Q: The target is the Halobacterial output domain-containing protein from Salinadaptatus halalkaliphilus: MSDPTESQSHTTTRPISERVIRAVASHEGRDPLDLEPPLYDAINPESLDALFKQDTVDGRLTFEWQGYRIDVTADGSVDLTKR

The starting antibody Fv, numbered sequentially along each chain, is: VH: QVKLVQSGAEVKKPGASVKVSCKASGYTFTYSIIAWVRQAPGQGLEWIGEIYALAGLTNYAQKFQGRATMTADTSTSTVYMELSSLRSEDTAVYYCARAEIYLGAFDVWGQGTTVTVSS VL: DIQMTQSPSSLSASVGDRVTITCQASQDISNYLNWYQQKPGKAPKLLIYYASRLQSGVPSRFSGSGSGTDYTFTISSLQPEDIATYYCQQDDDYPLTFGGGTKVEIK

The predicted pose of the binder on its target:
Amino acid sequence: MSDPTESQSHTTTRPISERVIRAVASHEGRDPLDLEPPLYDAINPESLDALFKQDTVDGRLTFEWQGYRIDVTADGSVDLTKR
Amino acid sequence: QVKLVQSGAEVKKPGASVKVSCKASGYTFTYSIIAWVRQAPGQGLEWIGEIYALAGLTNYAQKFQGRATMTADTSTSTVYMELSSLRSEDTAVYYCARAEIYLGAFDVWGQGTTVTVSS
Amino acid sequence: DIQMTQSPSSLSASVGDRVTITCQASQDISNYLNWYQQKPGKAPKLLIYYASRLQSGVPSRFSGSGSGTDYTFTISSLQPEDIATYYCQQDDDYPLTFGGGTKVEIK
């Protein structure tokens, strides 16, 4: 399925919305459920998660949430840039 | 009232396959991650894997890789887990469970399906 | 794989006693740690998630604490209906893994 070796914290196979929430929570030092405003105020989580369902190798989605620019690529990579 | 209802008990011979169903009701299936967890008689809980139907995303414990296959039918809100090449040590109660949103906490569990593998 | 070492494997206590169960992860799991109660013949029931968050409908005598690799589950005043086996489970990294369980009995 995915790389069976050396994964340290979070697998690349997690839902994109979960990876975004956990990445921001980790960077903020906060509980994932305490982030405000919630993710759905910035982007539809179902649409975000559907990116893997379409199996695209090209594509980038950029949005802002919690004071970050969040870049998601079709391979499920999530990058945060503090604003 | 989220509810998970599983298919009935199965008795199988070594080498066969079993397919267990788990039907969700009471909430939106598209936000559900459904995991499968088993418990051999007198033993603890063992995570087999999970499926996120919206994304078509599956994760399996390495022990079950190649033997377990999880699929989802969104039109019926049903998840299936098929386990092949059965052995006597696969005798267990198999549970499906819904993961809490954005956390891998299982807040709703099915009633369990007993699978007995004997010659 | 993240190994979860749960202690003790069993315990007996009197009604009203404080009960403490510990769970140690083989690596930092960043509070992604859940606790379940399982009564004989029944499916597990979620009590605590994200190390310390009480699930809806769960009595306040149940609590969780800890961080990093070390987590604790506490029943502040044991009741007869708390006879069960308790499991910790991490959800920091795949595969998700459970502790070995702690069987709680009344003396």

A: All structures and effects on binding here are computed predictions, not measurements.

Q: Would heavy T28I and Y31M with light Y32F and D92G tighten or loosen the grip on the target?

A: Loosen it greatly, the prediction says. In the baseline, heavy Y31 rests on target P45 and E46, light Y32 lies against target R22 and P32, and light D92's backbone hydrogen-bonds to target R14. The mutant has no reliable pose, so the cause is unclear.

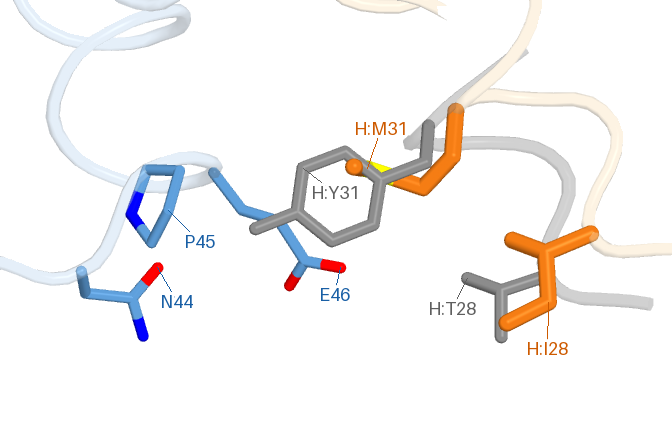
Heavy Y31M and T28I near target N44, P45 and E46, with old side chains gray, new ones orange and target residues blue. Dashes in these pictures mark polar contacts in a single prediction; the text follows the consensus of the predictions, so the two can differ.

Q: Are heavy A55S, L57R and T58I with light D93N harmful or helpful?

A: Predicted to be harmful, with no dependable pose. Of these residues, only heavy L57 has substantial contact, along target T13, R14 and P15. Arginine there may be repelled by R14, though that mutation isn't isolated.

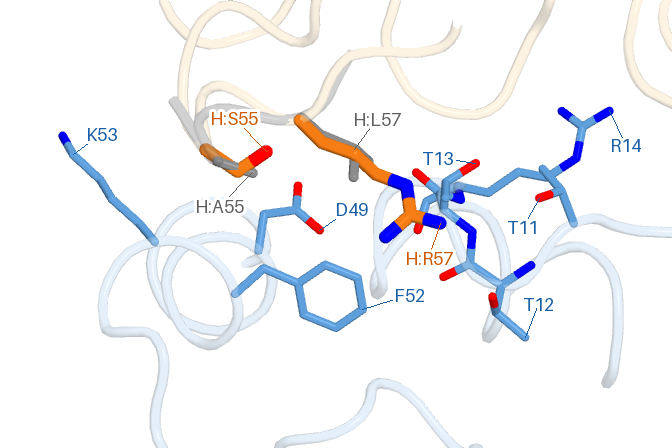
Heavy L57R and A55S overlaid on the baseline pose, near target T13, R14 and D49.

Q: Do heavy L57M and light D93T help or hurt?

A: They hurt badly in the prediction, leaving the pose uncertain. Methionine replaces the branched leucine beside target T13 to P15, and threonine removes an acid that grazes target H10 and R14. Either change could matter.

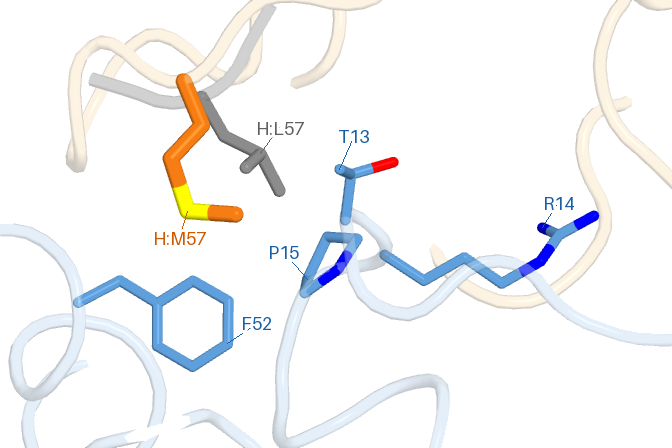
Heavy L57M overlaid on the baseline pose, near target T13, R14 and P15.

Q: After heavy Y102R and light R53D, does binding go down?

A: Yes, predicted binding falls steeply, and no trustworthy pose emerges. Heavy Y102 lies against target S17, E18 and I21, while light R53 forms salt bridges with target D31 and D34. Reversing that charge plausibly turns attraction into repulsion, although losing the ring may also count.

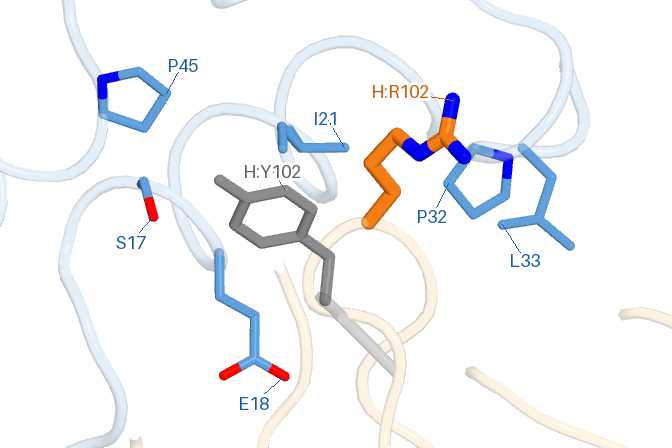
Heavy Y102R near target S17, E18 and I21.

Q: What's the verdict on heavy L103I?

A: Favourable: predicted binding improves, and this becomes the baseline. The contacts don't readily explain it. Leucine in this CDR-H3 position touches target L33, whereas isoleucine has no consistent partner. Light D91 gains a salt bridge to target R14 but also nears the like-charged target E18, and heavy L57 loses touch with target T13 and R14.

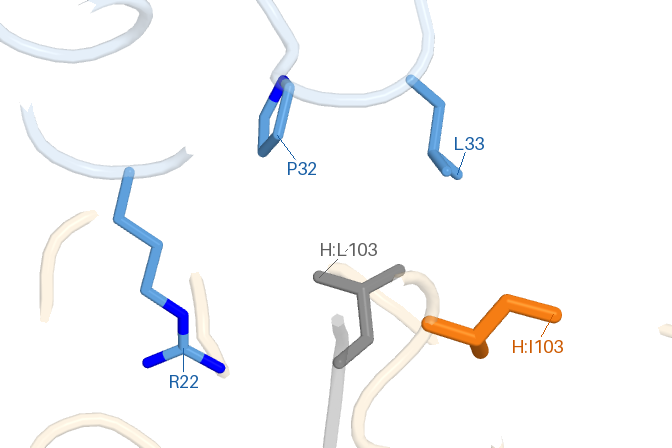
Heavy L103I near target R22, P32 and L33.

Q: Would a mutant with heavy I33S and Y102E plus light Y49K and L96D outcompete the baseline?

A: Yes, it is predicted to, and all four carry forward. The pose moves, and light D96 forms a salt bridge to target R14, which leucine only brushed; heavy E50 joins in. Heavy 102 trades target I21 for L33, light K49 keeps tyrosine's contact with that same leucine, and heavy 33 loses its faint touch on target P15. Heavy Y31 replaces heavy Y52 in hydrogen-bonding to target D49. Surrounding R14 with acids is a plausible benefit, but no mutation can take sole credit.

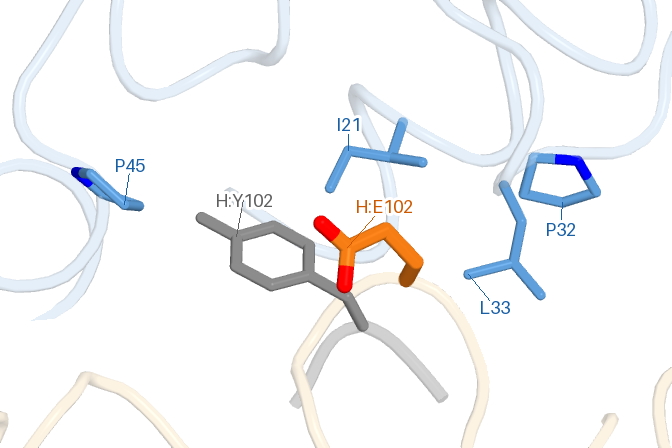
Heavy Y102E near target I21, P32 and L33.

Q: Would light D91W tighten or loosen the grip?

A: Loosen it sharply, as modelled, with no credible pose left. This CDR-L3 aspartate makes a salt bridge with target R22, and its backbone hydrogen-bonds to target R14 and R22. Tryptophan removes the charge and adds bulk, which probably suits the space between these arginines poorly.

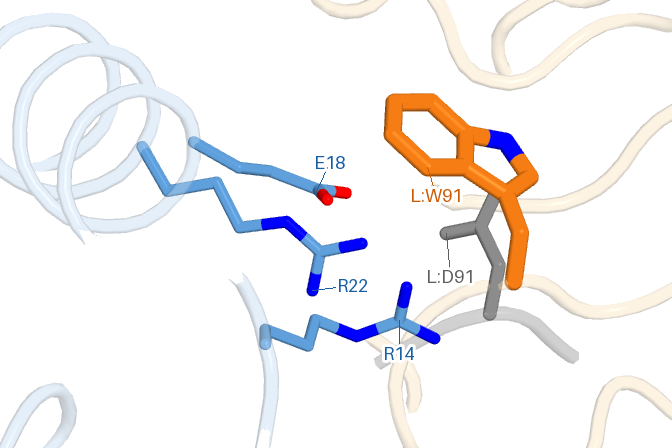
Light D91W near target R14, E18 and R22.

Q: Are heavy Y31S, L54I, G56F and I101L harmful or helpful?

A: Very harmful to predicted binding. Serine at heavy 31 only skims target E46, giving up tyrosine's contact with target P45 and hydrogen bond to target D49. Heavy 101 slips off target I21 and P45. Heavy I54 still meets target E46 and heavy F56 reaches target K53, but the pose changes and heavy E50 loses its salt bridge to target R14. Poorer coverage of P45 may contribute.

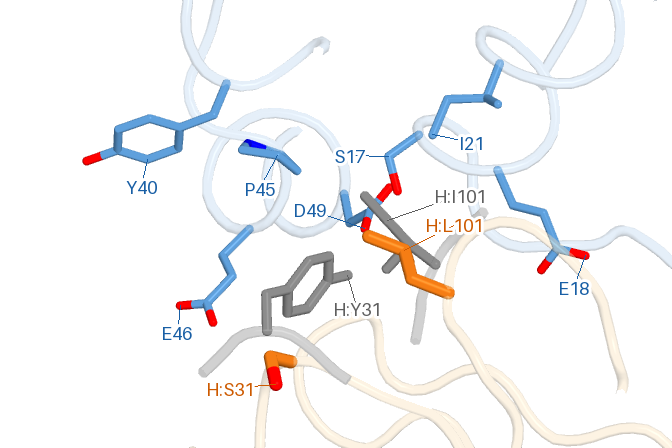
Heavy Y31S and I101L near target I21, P45, E46 and D49.

Q: Do heavy Y52S and T58D with light Y94F and D96S help or hurt?

A: They are predicted to hurt. Heavy 52 loses its hydrogen bond to target E18 and most of its contact with target P15. Light F94 keeps target R14 but lets go of T12 and T13, and heavy 58 stays unengaged. In the altered pose, the salt bridges from light 96 and heavy E50 to R14 both vanish, a likely part of the cost.

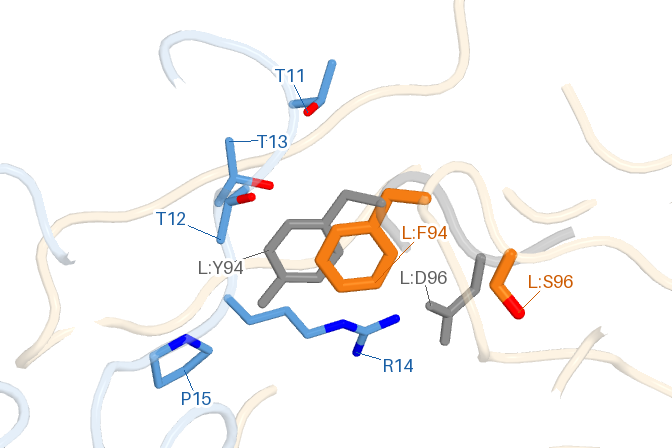
Light Y94F and D96S near target T12, T13 and R14.

Q: After heavy A55G, does binding go down?

A: Yes, a long way in the prediction. This CDR-H2 alanine nestles against target D49 and A50, while glycine offers a backbone hydrogen bond to target K53 instead. The binder repositions, and heavy Y31 loses target P45 and D49. The methyl group may help seat the loop, or glycine may make it too flexible.

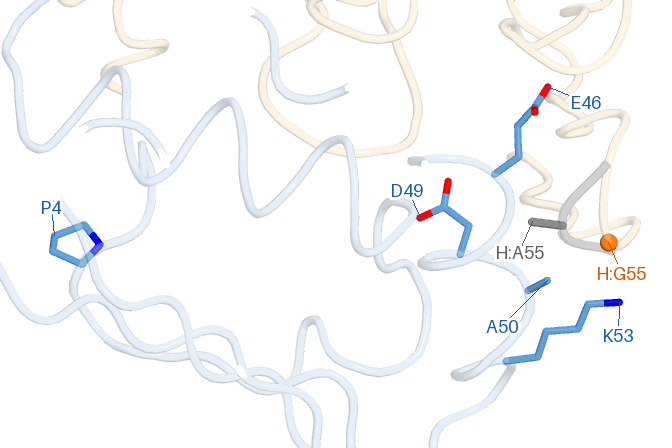
Heavy A55G near target D49, A50 and K53.

Q: What's the verdict on heavy G56R?

A: Neutral: predicted binding is about the same, so the baseline stays. Glycine and arginine both merely brush target K53, suggesting an edge position with room to spare.

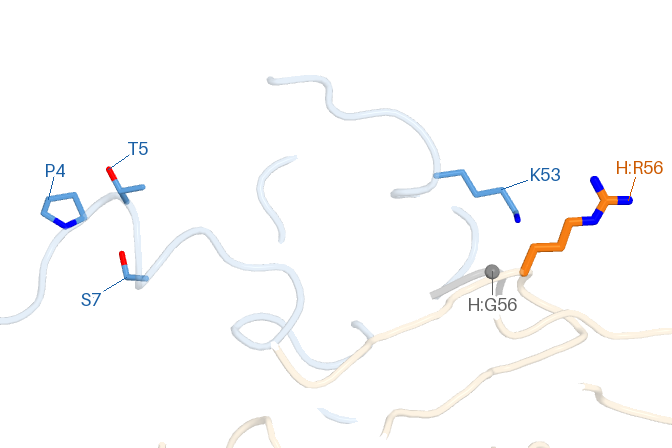
Heavy G56R near target P4, T5, S7 and K53.

Q: Would a mutant with heavy S33Y and L54T outcompete the baseline?

A: Yes, the prediction favours it, and it becomes the baseline. Heavy Y33 makes light contact with target E18, where serine had no regular partner. Heavy T54 keeps leucine's contact with target E46, and a small polar residue may suit that acid better. Heavy Y31 leaves target D49, gaining target Y40 and a backbone hydrogen bond to E46. The two mutations share the result.

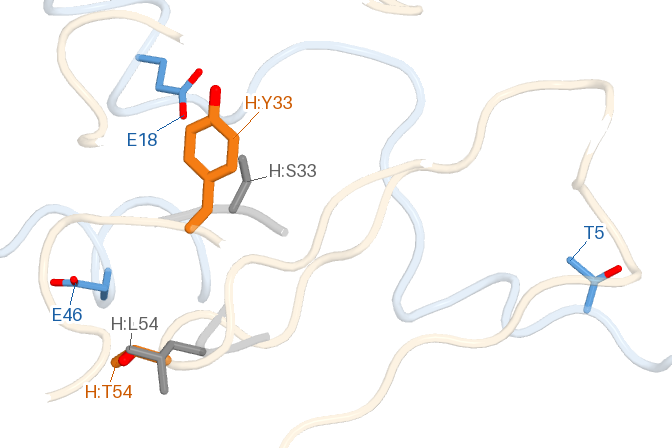
Heavy L54T and S33Y near target E18 and E46.

Q: Would heavy T30L and G104L with light Y50K and D93S tighten or loosen the grip?

A: Loosen it severely, by prediction, with no settled pose. Light Y50's ring covers target D31 and P32, a surface lysine may fit less well. Leucine at heavy 104 could also crowd target R22, which glycine just reaches. The other two positions are peripheral, but blame can't be assigned.

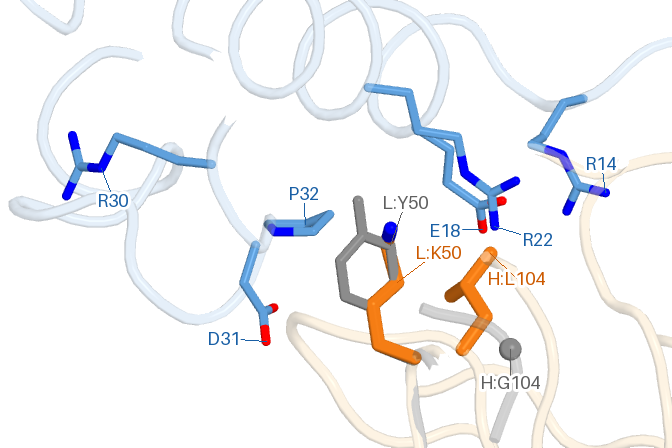
Light Y50K and heavy G104L overlaid on the baseline pose, near target R22, D31 and P32.

Q: Is light D92Y harmful or helpful?

A: Neither; it is predicted to be roughly neutral and isn't kept. The residue's backbone hydrogen bond switches from target R14 to R22, and heavy I101 picks up target E18. Bonding through the backbone may explain why the acid is dispensable.

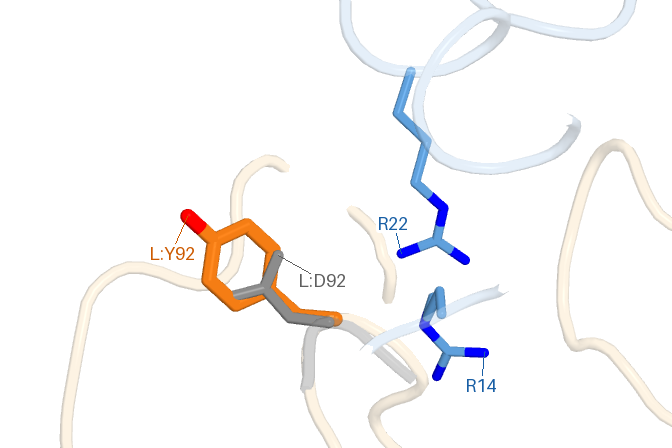
Light D92Y near target R14 and R22.

Q: Do heavy Y31W, S32D and N59Y with light D91E help or hurt?

A: They hurt predicted binding a great deal. Heavy W31 keeps target Y40 and P45 but loses E46, and heavy D32 loses serine's slight contact with that acid, perhaps through repulsion. Heavy 59 gives up its hydrogen bond to target T11's backbone and rests on target P15. Light E91 preserves aspartate's bonds, so the heavy mutations look likelier culprits, without proof.

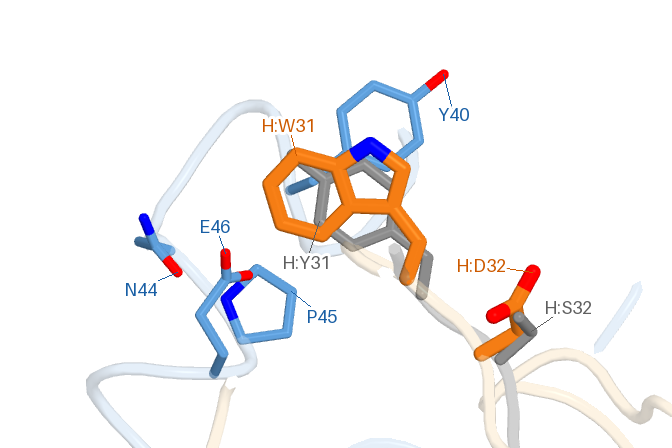
Heavy Y31W and S32D near target Y40, P45 and E46.

Q: Which design comes out best overall?

A: The one carrying heavy I33Y, L54T, Y102E and L103I with light Y49K and L96D. It is predicted to bind far better than the start, with a confidently modelled interface: VH: QVKLVQSGAEVKKPGASVKVSCKASGYTFTYSYIAWVRQAPGQGLEWIGEIYATAGLTNYAQKFQGRATMTADTSTSTVYMELSSLRSEDTAVYYCARAEIEIGAFDVWGQGTTVTVSS VL: DIQMTQSPSSLSASVGDRVTITCQASQDISNYLNWYQQKPGKAPKLLIKYASRLQSGVPSRFSGSGSGTDYTFTISSLQPEDIATYYCQQDDDYPDTFGGGTKVEIK

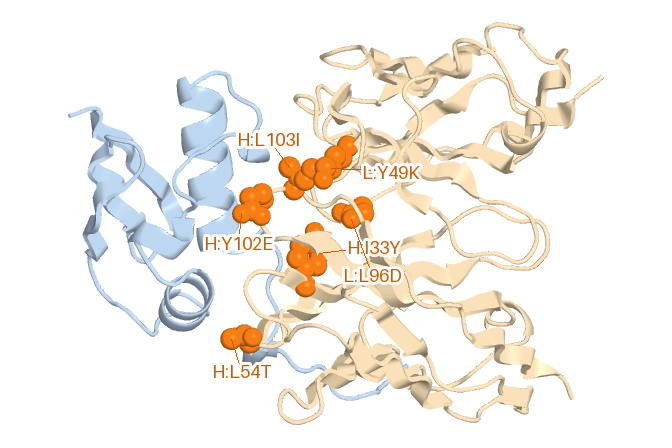
The final complex, target pale blue and binder pale orange, with side chains that differ from the start as orange spheres.

Q: What does this target want from a binder?

A: The predictions favour complementary charges: aspartate at light 91 for target R22, and arginine at light 53 for target D31 and D34. Aspartate at light 96, near target R14, also arrives with an improvement.

They favour tyrosines at heavy 31 against target Y40, P45 and E46, heavy 52 against target P15 and E18, light 32 and 50 around target P32, and light 94 beside target R14. In the final pose, isoleucines at heavy 101 and 103 cover target I21, P45, P32 and L33, while heavy T58 and N59 hydrogen-bond to the backbone near the target's N-terminus. Many of these preferences rest on contacts and combined mutations.

The clearest changes to avoid are tryptophan at light 91 and glycine in place of alanine at heavy 55, each predicted to be very costly alone. Reversing light 53's charge or replacing heavy L57 also looks risky, whereas heavy 56 and light 92 each appear to tolerate a larger side chain.